The target is a STAS/SEC14 domain-containing protein from Rufibacter, or possibly one domain of it. The site lies where its N-terminal strands and neighboring loops meet a helix.

Target sequence: MKLEYDPAKDVLMVEWPDFEEYAIPELHYTLDSIVEAVRSYDIKNLLIDARSAVIAVGQKEYDEIAGKFANNLLTTRLRKLARLITDSSIREAHVQSFKQNARFSFEVESFPTKEEALPWLERA

Starting binder, a 93-residue helical miniprotein: GPREAFRRIAEMAENLLRGLPSRASFESDEFRERFRAFFELARSLDRDLSEAEEEGARRIFRLLKAAVRAGEDPEALERIRRSLREATEEVLQ

Folding the sequences together gives this model.
Amino acid sequence: MKLEYDPAKDVLMVEWPDFEEYAIPELHYTLDSIVEAVRSYDIKNLLIDARSAVIAVGQKEYDEIAGKFANNLLTTRLRKLARLITDSSIREAHVQSFKQNARFSFEVESFPTKEEALPWLERA
Amino acid sequence: GPREAFRRIAEMAENLLRGLPSRASFESDEFRERFRAFFELARSLDRDLSEAEEEGARRIFRLLKAAVRAGEDPEALERIRRSLREATEEVLQ
């Protein structure tokens, strides 16, 4: 997992981690550290790039782990979360269903590229 | 050593702020790389910080964000540099 912070745009950019069954505790720690960075540093914008992430756990387990991450972000002052669209049509359909059914305290949108996501994140 | 982790974080932040003569500097690849190093250092040392030191580091981070937004306003930048020194001293005393 790689983190990069852009202070001019107040954007934390995250390369999403691999989800593998043998590393679940480490994965929880990794995701919790992202939430803690957003909370502690009062970061307003988050960009998630899951395009290279390997999801080697079941869908229910993925939803539980990713859902906890999204829920923990509700305890922060995050304003916007952009995610980069992946090559997996199944994951993209699942994300759209989750977005329709979830209630976020922050705006969530999907973009095909970082270049398209960044202007949206910068808007007040 | 006592408070060594916080001192390293504060020193790097002061160096970042000292090197900010203009808004163009804030958007340079060099500044972004140095800020990334600061961010990584702060994360790597978080377990070595007391509660007061963690709060100080969070305040310093917010001051750095304010400096980026101040851009080319020299009076605002000087106020932020002063506030960073005060935040550092409050933790180290």
């Amino acid at each position: 997992m790689k983190l990069e912070y852009d202070p001019a745009k107040d954007v934390l950019m995250v390369e999403w981690p691999d989800f593998e069954e043998y590393a679940i505790p480490e994965l929880h720690y990794t995701l919790d550290s992202i939430v803690e960075a957003v909370r502690s540093y009062d970061i307003k914008n988050l960009l998630i790039d899951a395009r290279s992430a390997v999801i080697a756990v079941g869908q229910k387990e993925y939803d539980e782990i990713a859902g906890k991450f999204a829920n923990n972000l509700l305890t922060t002052r995050l304003r916007k979360l952009a995610r980069l669209i992946t090559d997996s049509s199944i994951r993209e359909a699942h994300v759209q269903s989750f977005k329709q059914n979830a209630r976020f305290s922050f705006e969530v949108e999907s973009f095909p590229t970082k270049e398209e996501a960044l202007p949206w994140l910068e808007r007040a | 050593g006592p408070r060594e982790a916080f001192r390293r974080i504060a020193e790097m932040a002061e160096n970042l702020l000292r090197g900010l003569p203009s808004r163009a500097s804030f958007e340079s690849d060099e500044f972004r790389e140095r800020f990334r190093a600061f961010f990584e250092l702060a994360r790597s040392l978080d377990r070595d910080l007391s509660e007061a030191e963690e709060e100080g580091a969070r305040r310093i981070f917010r001051l750095l964000k304010a400096a980026v937004r101040a851009g080319e306003d020299p009076e605002a930048l000087e106020r932020i540099r002063r506030s960073l020194r005060e935040a550092t001293e409050e933790v180290l005393q």

The site includes target Leu3, Glu4, Tyr5, Asp10 and Leu12 in strands, Pro7, Ala8 and Asp42 in loops, and Ser40 and Tyr41 in the helix. The binder faces it with helices 3 and 4. All structures and binding outcomes here are computed, and none is measured. Each trial makes one or more swaps in the incumbent, the best binder so far, and is compared with it.

Problem 1. Binder Phe35 rests on target Tyr5 and Pro7, Arg58 on target Ser40, and Phe61 on target Tyr5 and Tyr41, while Asp48 has no steady contact. What does Phe35Leu + Asp48Pro + Arg58Leu + Phe61His do?

Solution. The set is predicted to destabilize the complex greatly, and no reliable pose emerges. Replacing both phenylalanines beside target Tyr5 is a plausible cause, though proline may also disturb helix 3.

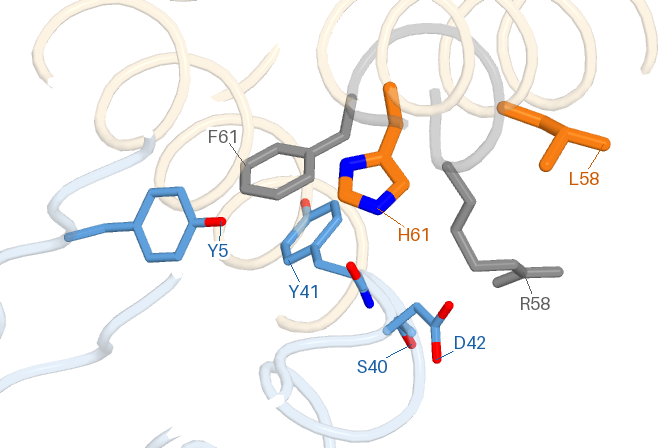
Phe61His and Arg58Leu, overlaid on the earlier pose near target Tyr5, Ser40 and Tyr41, with old side chains gray, new ones orange and target residues blue. Only one of the repeated predictions is pictured each time, with dashes for its possible hydrogen bonds; the text goes by what most predictions agree on, which may be fewer bonds.

Problem 2. Binder Phe39 sits among target Leu3, Tyr5, Leu12 and Tyr41. Phe35 and Val68 both meet target Pro7, and Glu40 grazes target Leu3. How does Phe35Asp + Phe39Ala + Glu40Val + Val68Phe fare?

Solution. A large destabilization is predicted, with the binder's placement uncertain. Alanine probably leaves a hole in a hydrophobic patch, and aspartate brings charge to a nonpolar contact, but the effects cannot be separated.

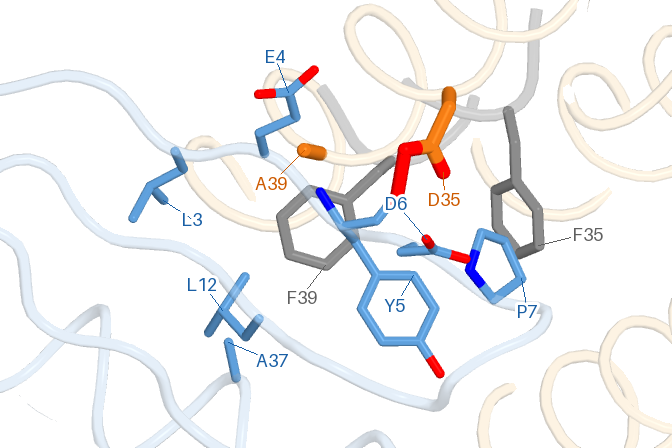
Phe39Ala and Phe35Asp beside target Leu3, Tyr5, Pro7 and Leu12.

Problem 3. Binder Arg58 leans on target Ser40 and Phe61 on target Tyr5 and Tyr41. Glu72 and Ile80 make no lasting target contact. What follows from Arg58Leu + Phe61Ala + Glu72Tyr + Ile80Val?

Solution. These swaps are predicted to destabilize the complex severely, leaving no dependable docking. Losing the ring at binder position 61 is a likely contributor, since a methyl group covers little of the target's tyrosines.

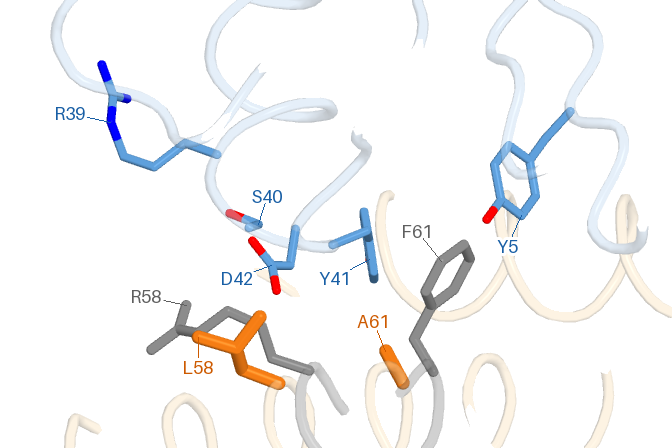
Arg58Leu and Phe61Ala near target Tyr5, Ser40 and Tyr41.

Problem 4. Binder Val68 lies against target Pro7 and Ala8. What is the effect of Val68Ile?

Solution. Predicted stability is about unchanged, so valine stays. Isoleucine keeps the contact with target Pro7 but not Ala8. This spot seems to accept another branched hydrophobic residue without rewarding the extra carbon.

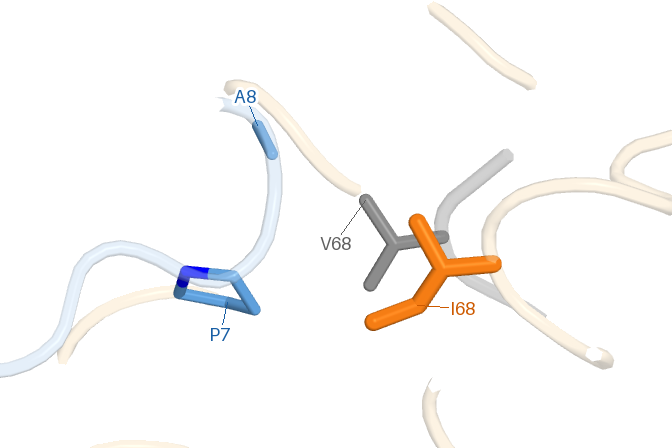
Val68Ile next to target Pro7 and Ala8.

Problem 5. The ring of binder Phe39 contacts target Leu3, Tyr5, Leu12 and Tyr41. How does Phe39Met compare?

Solution. This swap alone is predicted to destabilize the complex, and the pose becomes uncertain. Methionine is hydrophobic too, which suggests that the patch needs the broad, rigid shape of a ring as well.

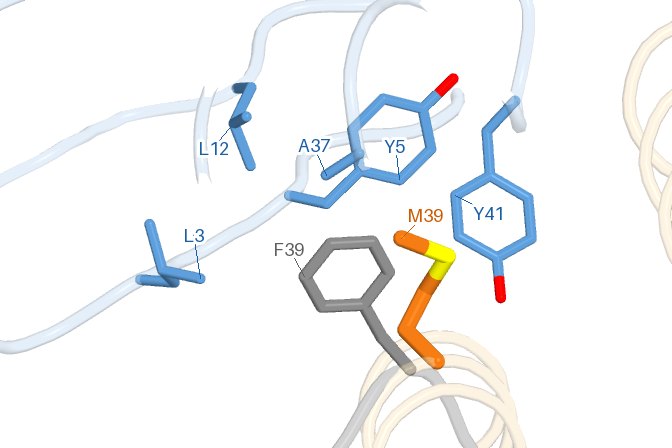
Phe39Met among target Leu3, Tyr5, Leu12 and Tyr41.

Problem 6. Binder Phe35, Phe39 and Phe61 all touch target Tyr5, and Glu40 brushes target Leu3. What happens with Phe35Met + Phe39Leu + Glu40Ala + Phe61Leu?

Solution. The complex is predicted to be much less stable, with no clear binding arrangement. The face remains hydrophobic, but aliphatic side chains probably cannot reproduce the fit of the rings around target Tyr5.

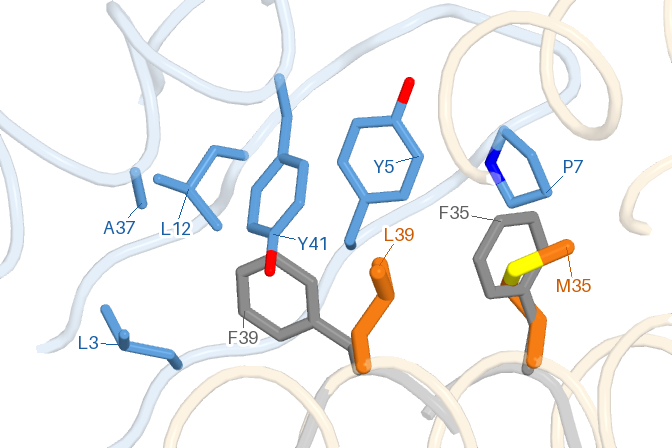
Phe39Leu and Phe35Met, overlaid on the earlier pose by target Leu3, Tyr5, Pro7 and Tyr41.

Problem 7. Binder Phe35 covers target Tyr5 and Pro7, and Val68 meets target Pro7 and Ala8. Ala57 just reaches target Tyr41, as Arg62 does target Ser40 and Asp42. What comes of Phe35Leu + Ala57Phe + Arg62Tyr + Val68Met?

Solution. Together they are predicted to destabilize the complex sharply, and the binder finds no settled position. New rings elsewhere apparently fail to make up for the one lost at position 35, and may add crowding of their own.

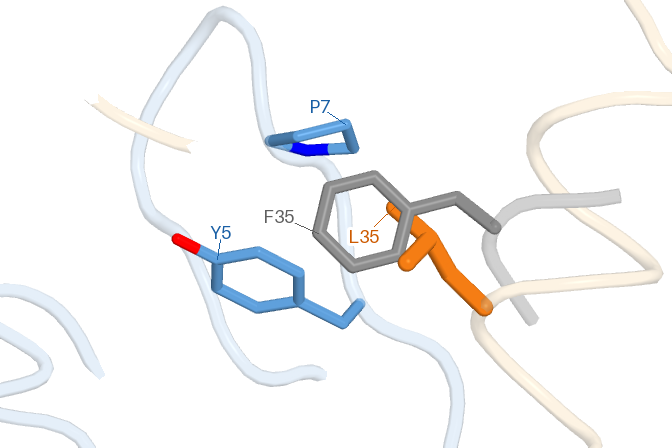
Phe35Leu beside target Tyr5 and Pro7.

Problem 8. Binder Phe35 contacts target Tyr5 and Pro7. Ala42 has only a light contact with target Tyr41, Arg62 with target Ser40 and Asp42, and Arg69 with target Asp10. Where does Phe35Val + Ala42Phe + Arg62Gln + Arg69His lead?

Solution. The prediction is a destabilized complex without a trustworthy pose. Shrinking binder Phe35 may be responsible, as it made the most substantial contact of the group, but no swap is isolated.

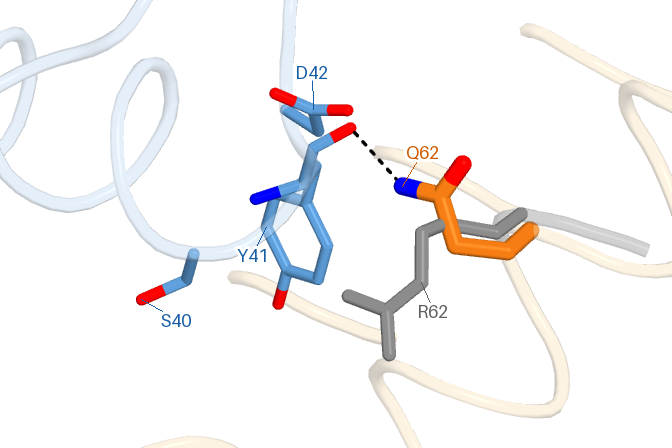
Arg62Gln near target Ser40, Tyr41 and Asp42.

Problem 9. Binder Arg69 skims target Asp10. What does the charge reversal Arg69Glu do?

Solution. It is predicted neither to stabilize nor to destabilize the complex appreciably, and is not kept. Glutamate makes no steady target contact, and binder Lys65 now lies near the like-charged target Lys44. The arginine was probably too peripheral for its charge to matter much.

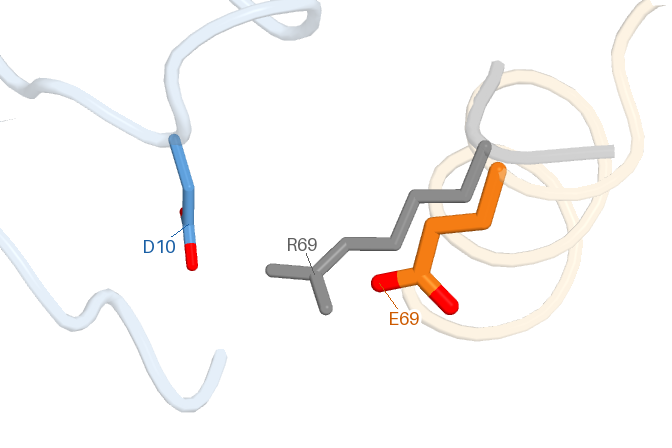
Arg69Glu with target Asp10.

Problem 10. Binder Lys65 forms a salt bridge with target Asp10 and hydrogen bonds to the backbone of target Tyr41 and Asp42. How does Lys65Ser fare?

Solution. Serine is predicted to destabilize the complex, and the docking is no longer well defined. Though polar, it is short and uncharged, so it presumably cannot link the target's carboxylate and backbone as lysine does.

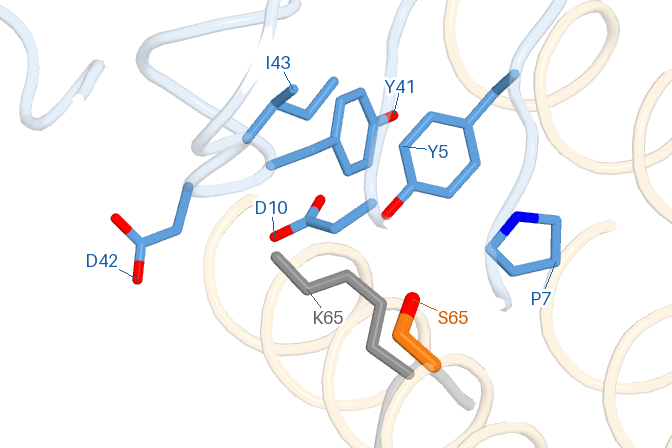
Lys65Ser near target Asp10, Tyr41 and Asp42.

Problem 11. Binder Arg36 pairs with target Glu4 while lying near the like-charged target Lys2. Lys65 pairs with target Asp10, Phe61 meets target Tyr5 and Tyr41, and Val68 meets target Pro7 and Ala8. What results from Arg36Val + Phe61Leu + Lys65Leu + Val68Phe?

Solution. A heavy loss of stability is predicted, and no convincing pose remains. These side chains cannot form either salt bridge, and leucine probably leaves the polar partners of binder Lys65 unsatisfied. The other swaps may add to the cost.

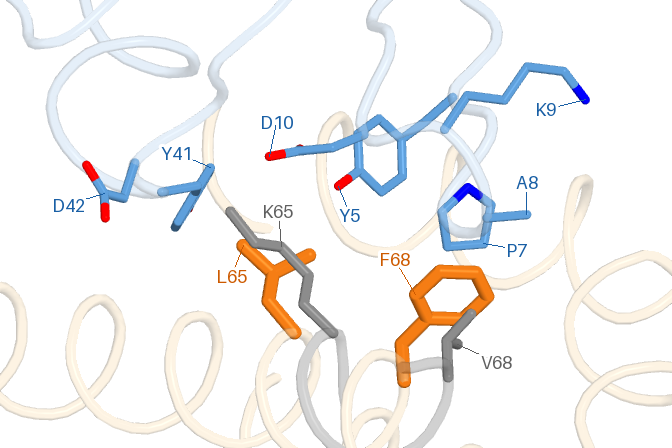
Lys65Leu and Val68Phe by target Pro7, Ala8, Asp10 and Asp42.

Problem 12. Binder Phe35 nestles against target Tyr5 and Pro7. What does adding a hydroxyl through Phe35Tyr do?

Solution. The swap is predicted to destabilize the complex, leaving the pose in doubt. An aromatic ring is apparently not enough. The hydroxyl may lack room or a hydrogen-bond partner in this nonpolar contact.

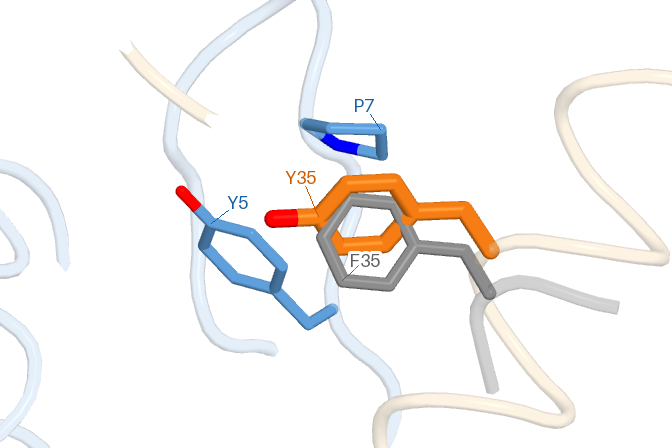
Phe35Tyr against target Tyr5 and Pro7.

Problem 13. Binder Phe61 touches both target Tyr5 and Tyr41. How does Phe61Tyr turn out?

Solution. Here the predicted effect is destabilizing, with no secure placement of the binder. As at binder position 35, the space seems suited to an unsubstituted ring, and burying a hydroxyl may cost more than it returns.

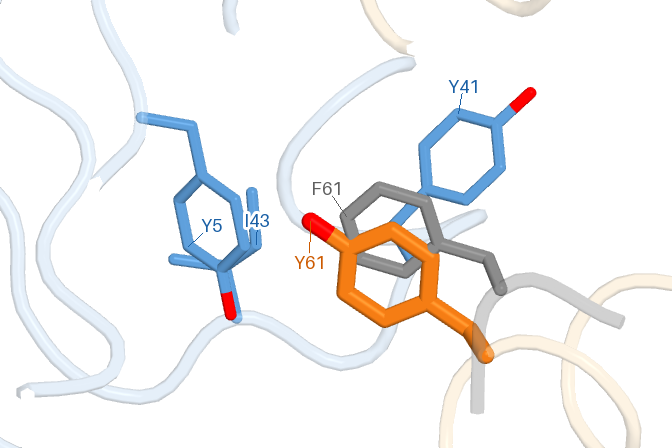
Phe61Tyr with target Tyr5, Tyr41 and Ile43.

Problem 14. Binder Arg32 grazes target Asp6, Phe61 meets target Tyr5 and Tyr41, and Val68 meets target Pro7 and Ala8. Ser83 has no steady contact. What about Arg32Asp + Phe61Val + Val68Glu + Ser83Ile?

Solution. The combination is predicted to destabilize the complex greatly, and its arrangement is unresolved. Besides removing a ring, it adds negative charges near an acidic stretch of the target, and either could contribute.

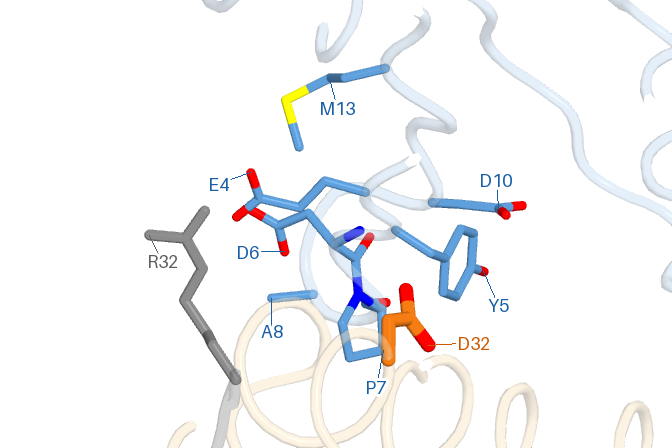
Arg32Asp, overlaid on the earlier pose near target Glu4, Asp6 and Asp10.

Problem 15. Binder Ala42 only just reaches target Tyr41. What is the effect of Ala42Leu?

Solution. Leucine is predicted to stabilize the complex, and this variant becomes the incumbent. The longer side chain sits firmly against target Tyr41, probably filling space that alanine left open while sparing the phenylalanines nearby.

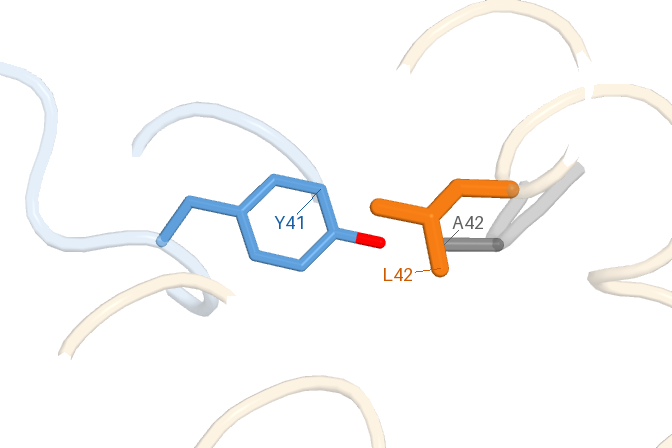
Ala42Leu beside target Tyr41.

Problem 16. Binder Glu51, in helix 4, has no steady contact with the target. What does Glu51Pro do?

Solution. The predicted stability hardly moves, and the incumbent stands. Proline makes no steady contact either. It often disrupts helices, but is probably tolerated here because it falls near the start of one.

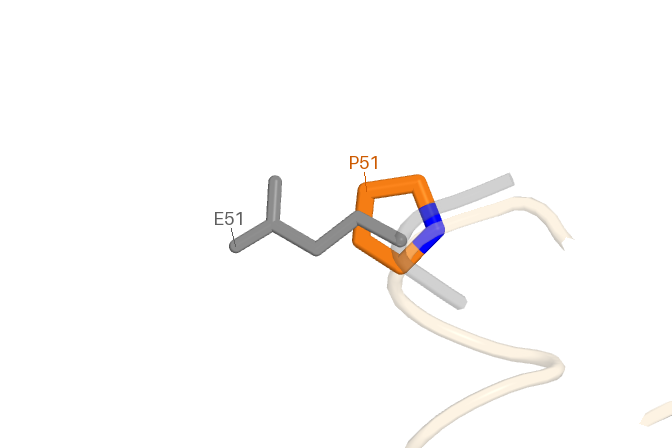
Glu51Pro, with no target residue close enough to be drawn.

Problem 17. In the incumbent, binder Arg62 hydrogen bonds to the backbone of target Ser40, and Arg36 only brushes target Glu4. Phe26 and Glu51 have no steady contacts. How does Phe26Ala + Arg36Lys + Glu51Pro + Arg62Trp fare?

Solution. The set is predicted to stabilize the complex, and all four swaps enter the new incumbent. Binder Trp62 keeps the backbone hydrogen bond and adds contact with target Tyr41. Lys36 lies against target Glu4, Ala26 grazes target Ala8, and the unchanged Phe31 now meets target Pro7. Tryptophan's pairing of a donor with a broad ring is an appealing explanation, but the gain belongs to the set.

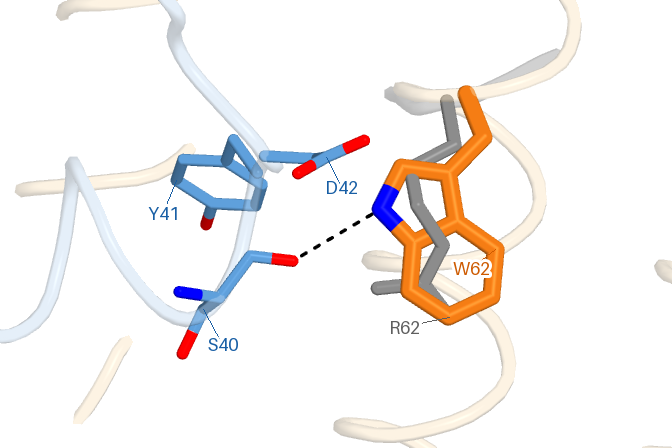
Arg62Trp near target Ser40, Tyr41 and Asp42.

Problem 18. Binder Trp62 hydrogen bonds to the backbone of target Ser40 and leans on target Tyr41. What follows from Trp62Phe?

Solution. Phenylalanine is predicted to destabilize the complex, so tryptophan stays. The new ring touches target Tyr41 and Asp42, and binder Val68 gains contact with target Ala8, but the hydrogen bond is gone. This suggests that the indole NH matters, although the smaller ring could also play a part.

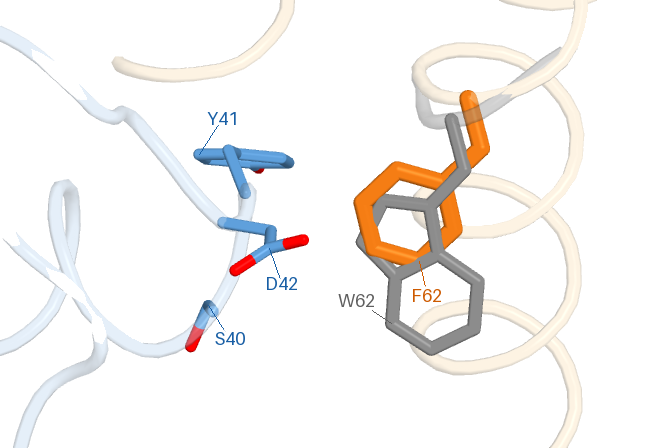
Trp62Phe by target Ser40, Tyr41 and Asp42.

Problem 19. Binder Phe61 still spans target Tyr5 and Tyr41. How does Phe61Ile compare?

Solution. A large destabilization is predicted, and the swap is dropped. Isoleucine keeps target Tyr41 but loses Tyr5. Binder Lys65 now touches target Tyr5 and Val68 touches target Ala8, while Phe31 loses target Pro7 and Lys36 nears the like-charged target Lys2. A branched side chain seems unable to bridge both tyrosines, and the interface appears to shift in response.

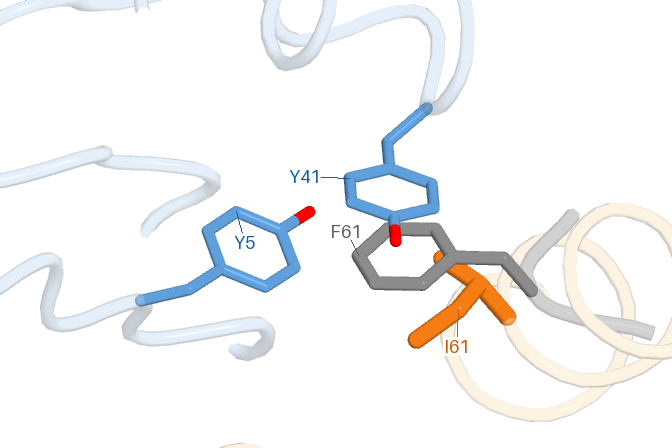
Phe61Ile with target Tyr5 and Tyr41.

The best design overall is the one from trial 17, which carries Phe26Ala + Arg36Lys + Ala42Leu + Glu51Pro + Arg62Trp. It is predicted to form a far more stable complex than the starting binder, with a confidently modelled interface.

Final sequence: GPREAFRRIAEMAENLLRGLPSRASAESDEFRERFKAFFELLRSLDRDLSPAEEEGARRIFWLLKAAVRAGEDPEALERIRRSLREATEEVLQ

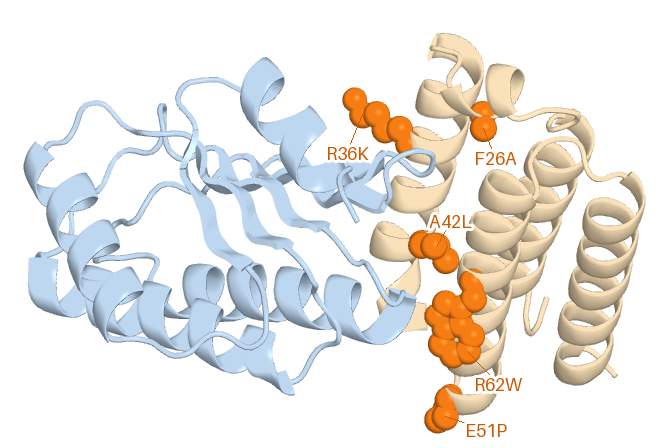
The whole final complex, with the target pale blue, the binder pale orange and the side chains that differ from the start as orange spheres.

For this target, the predictions favor phenylalanine at binder positions 35, 39 and 61, gathered around target Tyr5 and extending to Leu3, Pro7, Leu12 and Tyr41. They also favor more cover for target Tyr41, from leucine at binder position 42 and tryptophan at 62, which also donates a hydrogen bond to the backbone of target Ser40. Binder position 65 is best served by lysine, long and charged enough to join target Asp10 to the nearby backbone. Valine or isoleucine suits binder position 68, against target Pro7.

Around this core, binder Phe31 meets target Pro7, Lys36 meets target Glu4, Arg43 meets target Leu3, and Arg58 meets target Ser40 and Tyr41, though none of these is tested alone. Binder positions 51 and 69 appear tolerant. The predictions argue against trading the three central phenylalanines for aliphatic residues, adding a hydroxyl at 35 or 61, and removing the hydrogen-bond donors at 62 and 65.